The target was an antitoxin, a member of a protein class whose role is to neutralize a partner toxin. The site on it posed a mixed chemical problem. Short helices presented a greasy surface of leucine, isoleucine and alanine, while lysines and acidic residues stood around it and a polar loop lay at one side. A binder therefore had to cover the nonpolar surface without burying unpaired charge, and had to find partners for the polar groups at the rim. Every structure and every binding outcome described here was computed from modeled complexes of the two proteins; none was measured.

Target sequence: MTFNDRITISHEICEGKPVIKGTRISVDFIIELLGNNWTHDDILENYPQLDKEDILAALKYASGILKSEHVYSIPPKATS

The binder was a minibinder of 70 residues, which met the site with its second and third helices.

Starting binder sequence: PSLAERSERAVNRARRVGGVSPLAMMIGETLLTAAERVDARGSPEDAEIYEALEEMLPAFERVVERAANQ

Modelled complex:
């Protein structure tokens, strides 16, 4: 289940990375851009297929990870 | 303290204590960078982005607190 209508999960990636529907742009990529001092306006200017709601969806997804679960309680060993 | 100042404290603490996952660290660092820009601009057009960042901060702080208590 996606976290909203704007995000889908791709099976082509071993972990099923979430992407914005209709694009090849992952939530991870949006978060990385914001972390490299891009504003939402910068993103929209360079990726005209996105809108503000897509950026909000990525942020909400990230907040949901922190709030709702596995990061707090389950110690995943994703590295080996 | 401003959102950016609080975010900076949380990120710095997460770096010091260790044990915060790489994903959570990326989210926290993104929160800090975005908060610094919002504080600098004060733009009303960022109101929804600001609200999302405000919600993200306490969630990140809880992750850091759990890591610190290990």
């Amino acid at each position: 289940m996606t976290f909203n209508d704007r995000i889908t999960i791709s099976h082509e990636i071993c972990e099923g990375k979430p992407v914005i529907k209709g694009t090849r742009i992952s939530v991870d990529f949006i978060i990385e851009l914001l972390g490299n001092n891009w504003t939402h306006d910068d993103i929209l200017e360079n990726y005209p297929q996105l809108d503000k709601e897509d950026i909000l969806a990525a942020l909400k997804y990230a907040s949901g990870i922190l709030k709702s679960e596995h990061v707090y309680s389950i110690p995943p060993k994703a590295t080996s | 303290p401003s959102l950016a100042e609080r975010s900076e404290r949380a990120v710095n603490r997460a770096r010091r204590v260790g044990g915060v996952s790489p994903l959570a660290m990326m989210i926290g660092e993104t929160l800090l960078t975005a908060a610094e820009r919002v504080d600098a601009r004060g733009s009303p057009e960022d109101a929804e982005i600001y609200e999302a960042l405000e919600e993200m901060l306490p969630a990140f702080e809880r992750v850091v607190e759990r890591a610190a208590n290990q």

In the starting model, binder residues L23, I27, I49, A52 and F60 covered nonpolar target residues, chiefly I65, L66, L56 and L59. Binder T30 and T33 bonded through their side chains to the target backbone at I31 and G35, and binder R37 lay against target N37 and T39. Binder E48 and E55 paired with target lysines. This design was the first parent sequence.

### L53I, helix 3

Probably, L53I left the binder holding the target less tightly than the parent sequence did. Binder L53 had made only slight contact with target L59, and the isoleucine actually settled more firmly against that residue. Elsewhere, the salt bridge between binder E55 and target K67 disappeared. The local contacts did not account for the loss; leucine and isoleucine are equal in size, so the difference in side-chain shape may have mattered. L53 was retained.

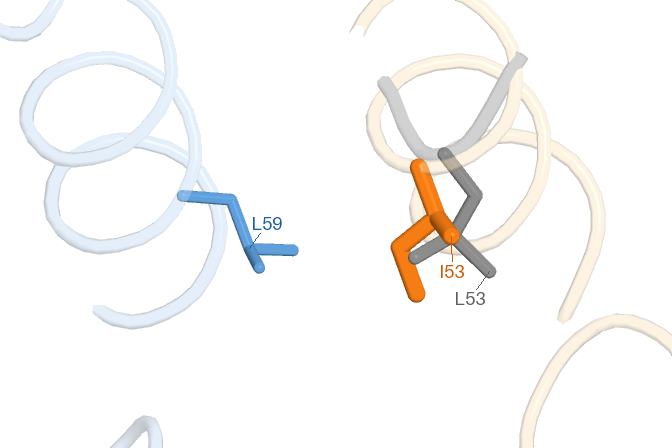
Close-up of L53I beside target L59, with the old side chain in gray, the new one in orange and the target in blue. Throughout, dashed lines are the polar contacts of just the one model drawn; the description keeps to bonds found in a majority of the models.

### A59S, helix 3

The binding of the A59S variant was predicted to be weaker than that of the parent sequence. Binder A59 had rested against target L66 and K67; S59 kept only the contact with L66. Binder R37 also lost its contact with target N37, and the bridge from E55 to K67 was again absent. A plausible reason is that the serine hydroxyl brought polarity to a spot beside a leucine without gaining a hydrogen bond. The parent sequence stayed as it was.

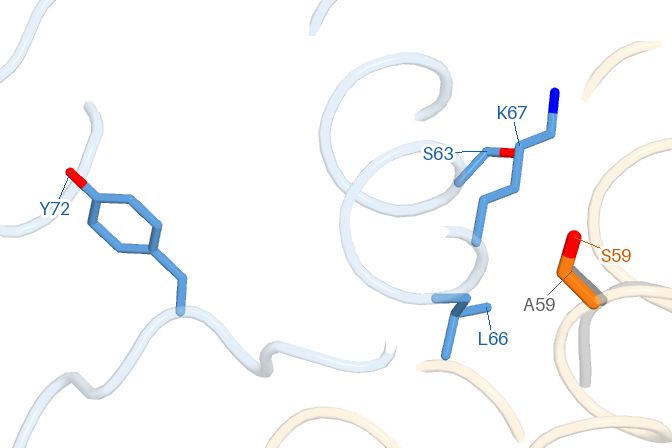
Close-up of A59S, with target residues S63, L66, K67 and Y72.

### A59K, helix 3

For this binder, A59K was predicted to hinder binding. The long lysine kept contact with target L66, exchanged K67 for S63, and formed a hydrogen bond with S63. A salt bridge also appeared between binder R41 and target D41, while the one from E55 to K67 was lost. The new polar contacts evidently did not compensate. Placing a positive charge near target K67 was probably unfavorable, and serine had already shown that even a small polar group fared poorly here. Alanine was kept.

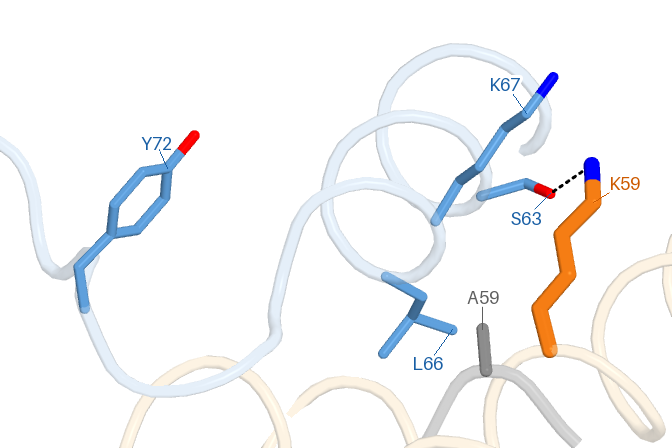
Close-up of A59K, with target residues S63, L66, K67 and Y72.

### F60D, helix 3

Probably, F60D left the binder holding the target far less tightly. In the parent sequence, the F60 ring lay against target L66. The model did not place D60 reliably, so its new contacts could not be read. The likely reason is simple: a small, negatively charged side chain cannot replace an aromatic ring against a leucine. The substitution was not carried forward.

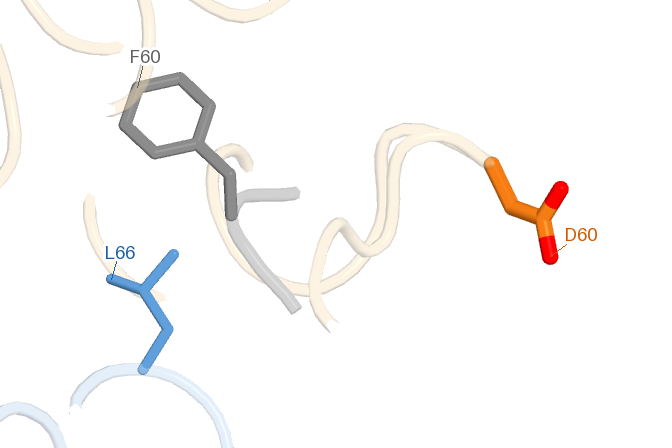
Close-up of F60D near target L66, with the variant laid onto the earlier design's pose.

### T33L, helix 2

The T33L variant was assessed next, and its predicted binding was weaker than that of the parent sequence. Binder T33 had touched target G35 and N37, and its side chain had hydrogen-bonded to the backbone of G35. The position of L33 was too uncertain for its contacts to be described. Leucine has no hydroxyl and cannot make that hydrogen bond, which may explain the loss. T33 remained in the parent sequence.

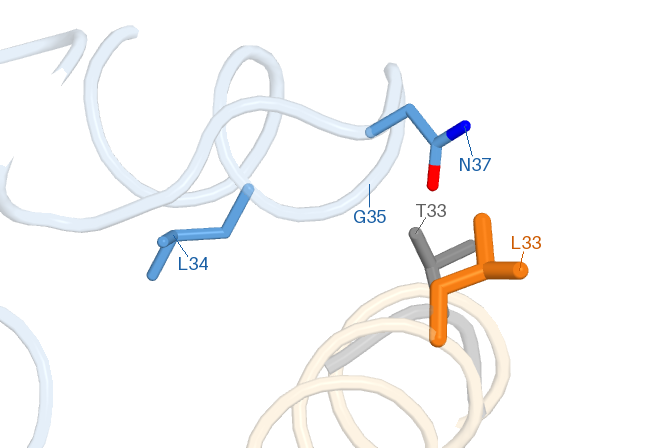
Close-up of T33L, with target residues L34, G35 and N37.

### F60W, helix 3

For this binder, F60W was predicted to be roughly neutral. The tryptophan lay against target L66, just as the phenylalanine had. The salt bridge from binder E55 to target K67 was lost, yet binding was not predicted to suffer noticeably, so the absence of that bridge was not by itself a sign of a weaker design. Set beside the large loss with aspartate, this result suggests that a large aromatic side chain suited the position. With no clear gain, the parent sequence kept F60.

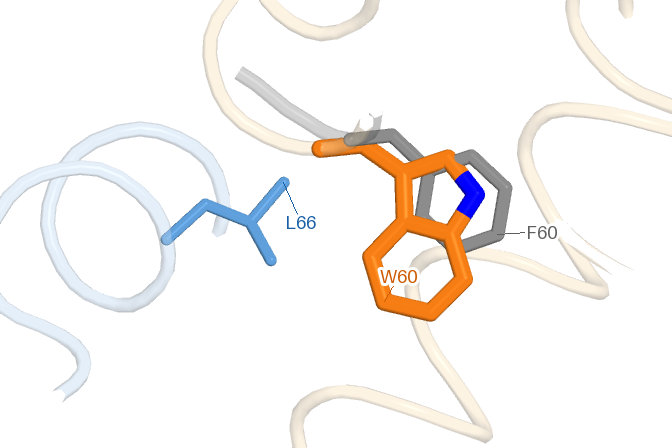
Close-up of F60W beside target L66.

### A52V, helix 3

Probably, A52V left the binder holding the target less tightly. Binder A52 had sat against target L59, in the middle of the nonpolar surface. Valine is also nonpolar, so polarity was not the issue, but it is bulkier, and the added size may not have been accommodated. This remains tentative, because the model gave no dependable placement for V52. Alanine was retained.

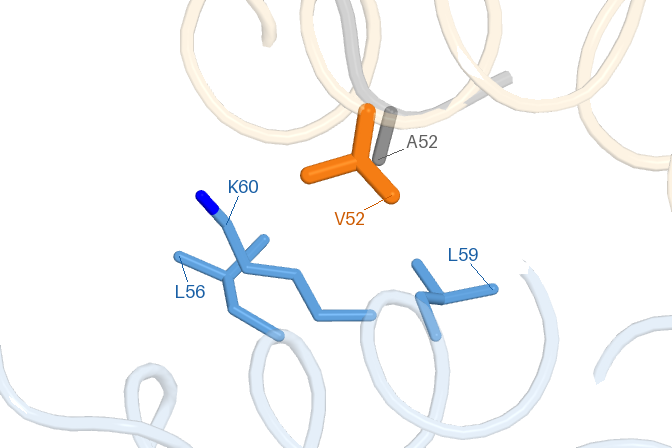
Close-up of A52V, with target residues L56, L59 and K60.

### I49A, helix 3

The I49A variant was predicted to bind much more weakly than the parent sequence. Binder I49 had touched three target residues at once: H40, L56 and L59. Where A49 would sit was not resolved with confidence, but alanine is much smaller and probably left part of that nonpolar surface uncovered. Isoleucine stayed in place.

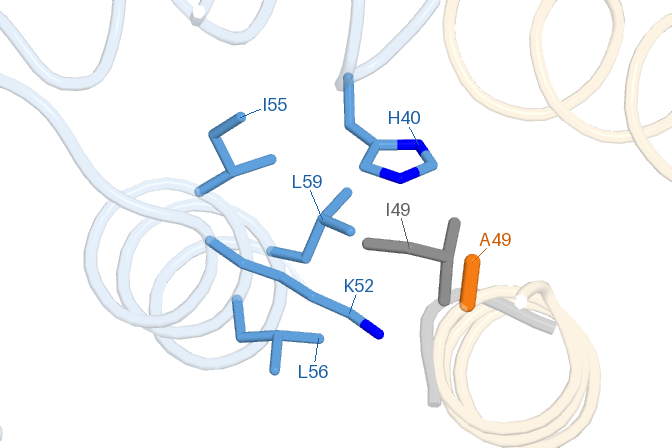
Close-up of I49A, with the variant laid onto the earlier design's pose beside target residues H40, K52, I55, L56 and L59.

### V63T, helix 3

For this binder, V63T was predicted to hinder binding severely. Binder V63 had contacted target V71, one nonpolar side chain against another. Threonine is close to valine in size but carries a hydroxyl, so added polarity is the likeliest cause. The contacts alone did not explain so large an effect, and those of T63 could not be read reliably. The parent sequence kept valine.

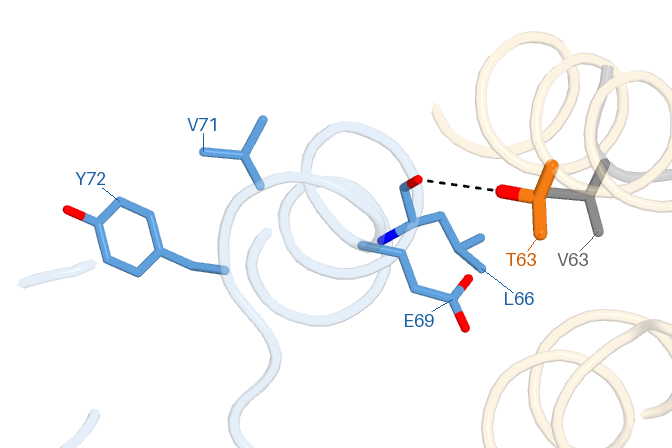
Close-up of V63T, with target residues L66, E69, V71 and Y72.

### T30W, helix 2

Probably, T30W left the binder holding the target less tightly. Binder T30 had fitted against target I31, L34 and G35, with its side chain hydrogen-bonded to the backbone of I31. Tryptophan is far larger, and it was probably too big for a place that threonine had filled closely. The modeled position of W30 was uncertain, so no replacement contacts could be claimed. The substitution was dropped.

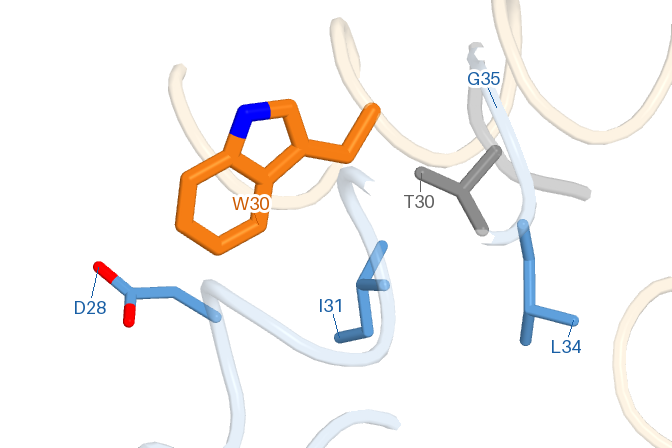
Close-up of T30W, with target residues D28, I31, L34 and G35.

### L53V, helix 3

The L53V variant returned to a position examined earlier, and its predicted binding was far weaker than that of the parent sequence. Binder L53 had made only marginal contact with target L59, so lost contact there hardly explained the size of the effect, and V53 was not placed with confidence. Isoleucine had also fared worse here, though less severely. Together the two variants suggest that the position was sensitive to side-chain shape, with valine's smaller size perhaps adding to the penalty. Leucine was kept.

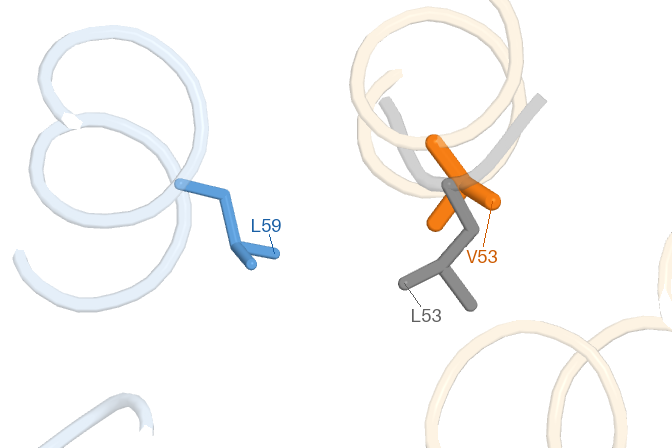
Close-up of L53V beside target L59.

### M56V, helix 3

For this binder, M56V was predicted to hinder binding. The long methionine had lightly touched four target residues: L59, A62, S63 and L66. Valine is shorter and probably could not reach as much of that surface, although the model left its actual contacts unclear. M56 stayed in the parent sequence.

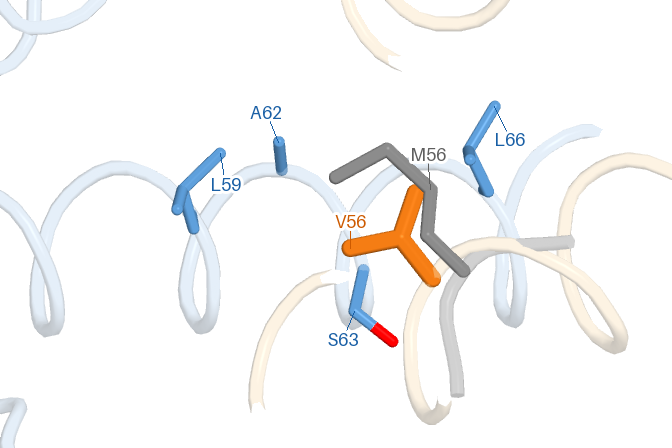
Close-up of M56V, with target residues L59, A62, S63 and L66.

### I49N, helix 3

Probably, I49N left the binder holding the target far less tightly. The parent isoleucine lay against target H40, L56 and L59, as described for the alanine variant. The contacts of N49 could not be determined with confidence. Asparagine is polar, and it was probably a poor match for the two leucines. Alanine, which is nonpolar but small, had also failed badly, so the position appeared to need both bulk and nonpolar character. Isoleucine was retained.

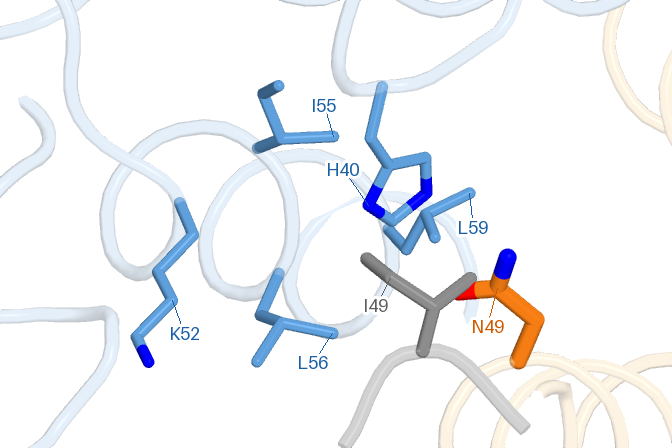
Close-up of I49N, with target residues H40, K52, I55, L56 and L59.

### A24I, helix 2

The predicted binding of the A24I variant was weaker than that of the parent sequence. Binder A24 had only grazed target L66. A larger nonpolar side chain might have been expected to cover more of that leucine, but I24 had no reliable modeled position. Its extra bulk may have been hard to accommodate. Alanine was kept, and the parent sequence was still the starting design.

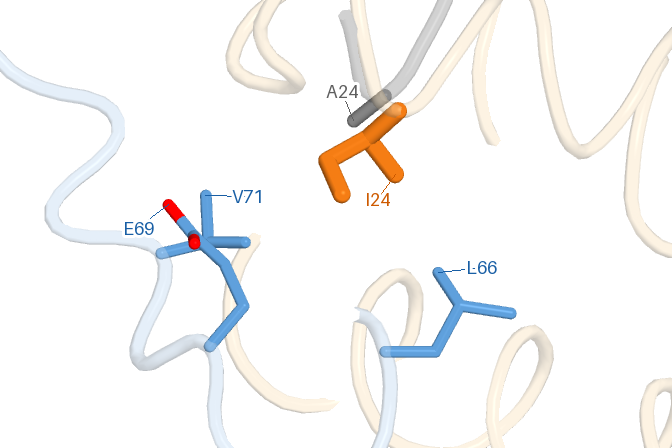
Close-up of A24I, with target residues L66, E69 and V71.

### R37I, helix 2

For this binder, R37I was predicted to help binding by a large margin. Binder R37 had lain against target N37 and T39, neither of which could neutralize its charge; I37 kept the contact with N37. Elsewhere, binder R41 formed a salt bridge with target D41, binder R66 came to rest against target H70, and E55 lost its bridge to K67. Removing an unpaired charge from the interface may have been the main benefit. The bridge from R41 was not a sufficient explanation, since it had also appeared in the weaker A59K variant. R37I was carried forward, and the sequence containing it became the new parent.

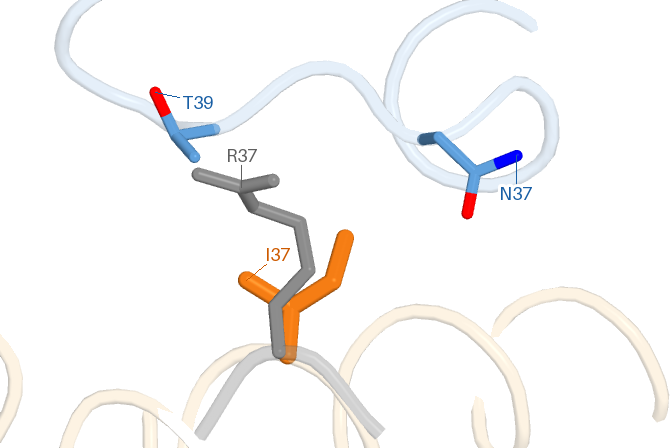
Close-up of R37I, with target residues N37 and T39.

### A34Q, helix 2

Probably, A34Q, made in the sequence already carrying I37, left the binder holding the target more tightly still. The gain was plain, though not described as large. Binder A34 had made no lasting contact with the target. The longer Q34 lay against target L34, and its side chain hydrogen-bonded to the backbone of target L34 and W38. A polar side chain long enough to reach these groups probably turned an idle position into a useful one. A34Q was carried forward.

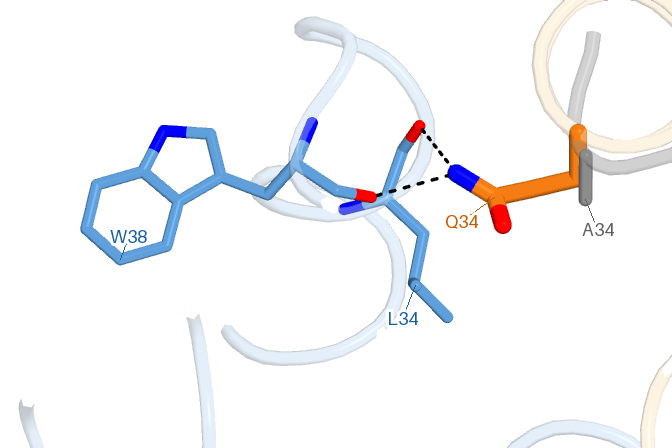
Close-up of A34Q, with target residues L34 and W38.

### The final design and what the site favored

The best design overall was R37I/A34Q, predicted to bind far more tightly than the starting sequence.

Final binder sequence: PSLAERSERAVNRARRVGGVSPLAMMIGETLLTQAEIVDARGSPEDAEIYEALEEMLPAFERVVERAANQ

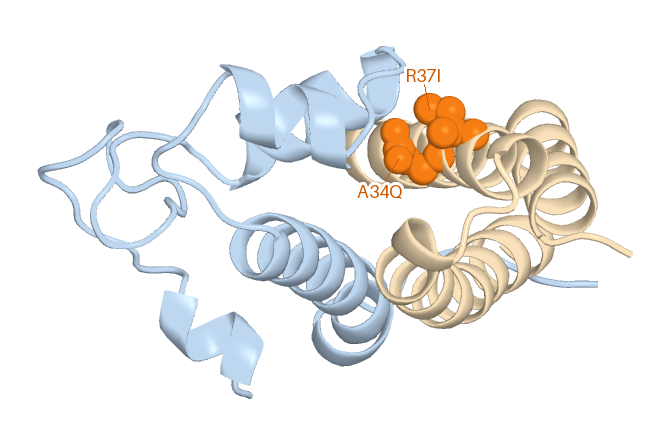
The whole final complex, with the target in pale blue, the binder in pale orange and the side chains changed from the start shown as orange spheres.

The predictions favored a nonpolar center on binder helix 3. Position 49 called for a bulky nonpolar side chain against target H40, L56 and L59, since both alanine and asparagine were costly. Position 60 favored a large aromatic against target L66, with phenylalanine and tryptophan about equal. Leucine at 53, methionine at 56 and valine at 63 were each better than the alternatives tried, although the contacts only partly explained why.

Small residues mattered as well. Alanine was preferred at 24, 52 and 59; larger nonpolar side chains did worse at the first two, and serine and lysine did worse at the third.

On helix 2, the predictions favored threonine at 30 and 33, beside target I31, L34 and G35. Near the target loop, isoleucine at 37 was favored over arginine, and glutamine at 34 supplied hydrogen bonds to exposed backbone. Each of those gains came from a single substitution, but glutamine was tested only with I37 present.

The main things to avoid were charge or polarity against the target's leucines, extra bulk where alanine or threonine already fitted, and charged side chains without a partner. Polar groups appeared worthwhile where they met a definite partner, but a new hydrogen bond or salt bridge did not guarantee tighter predicted binding.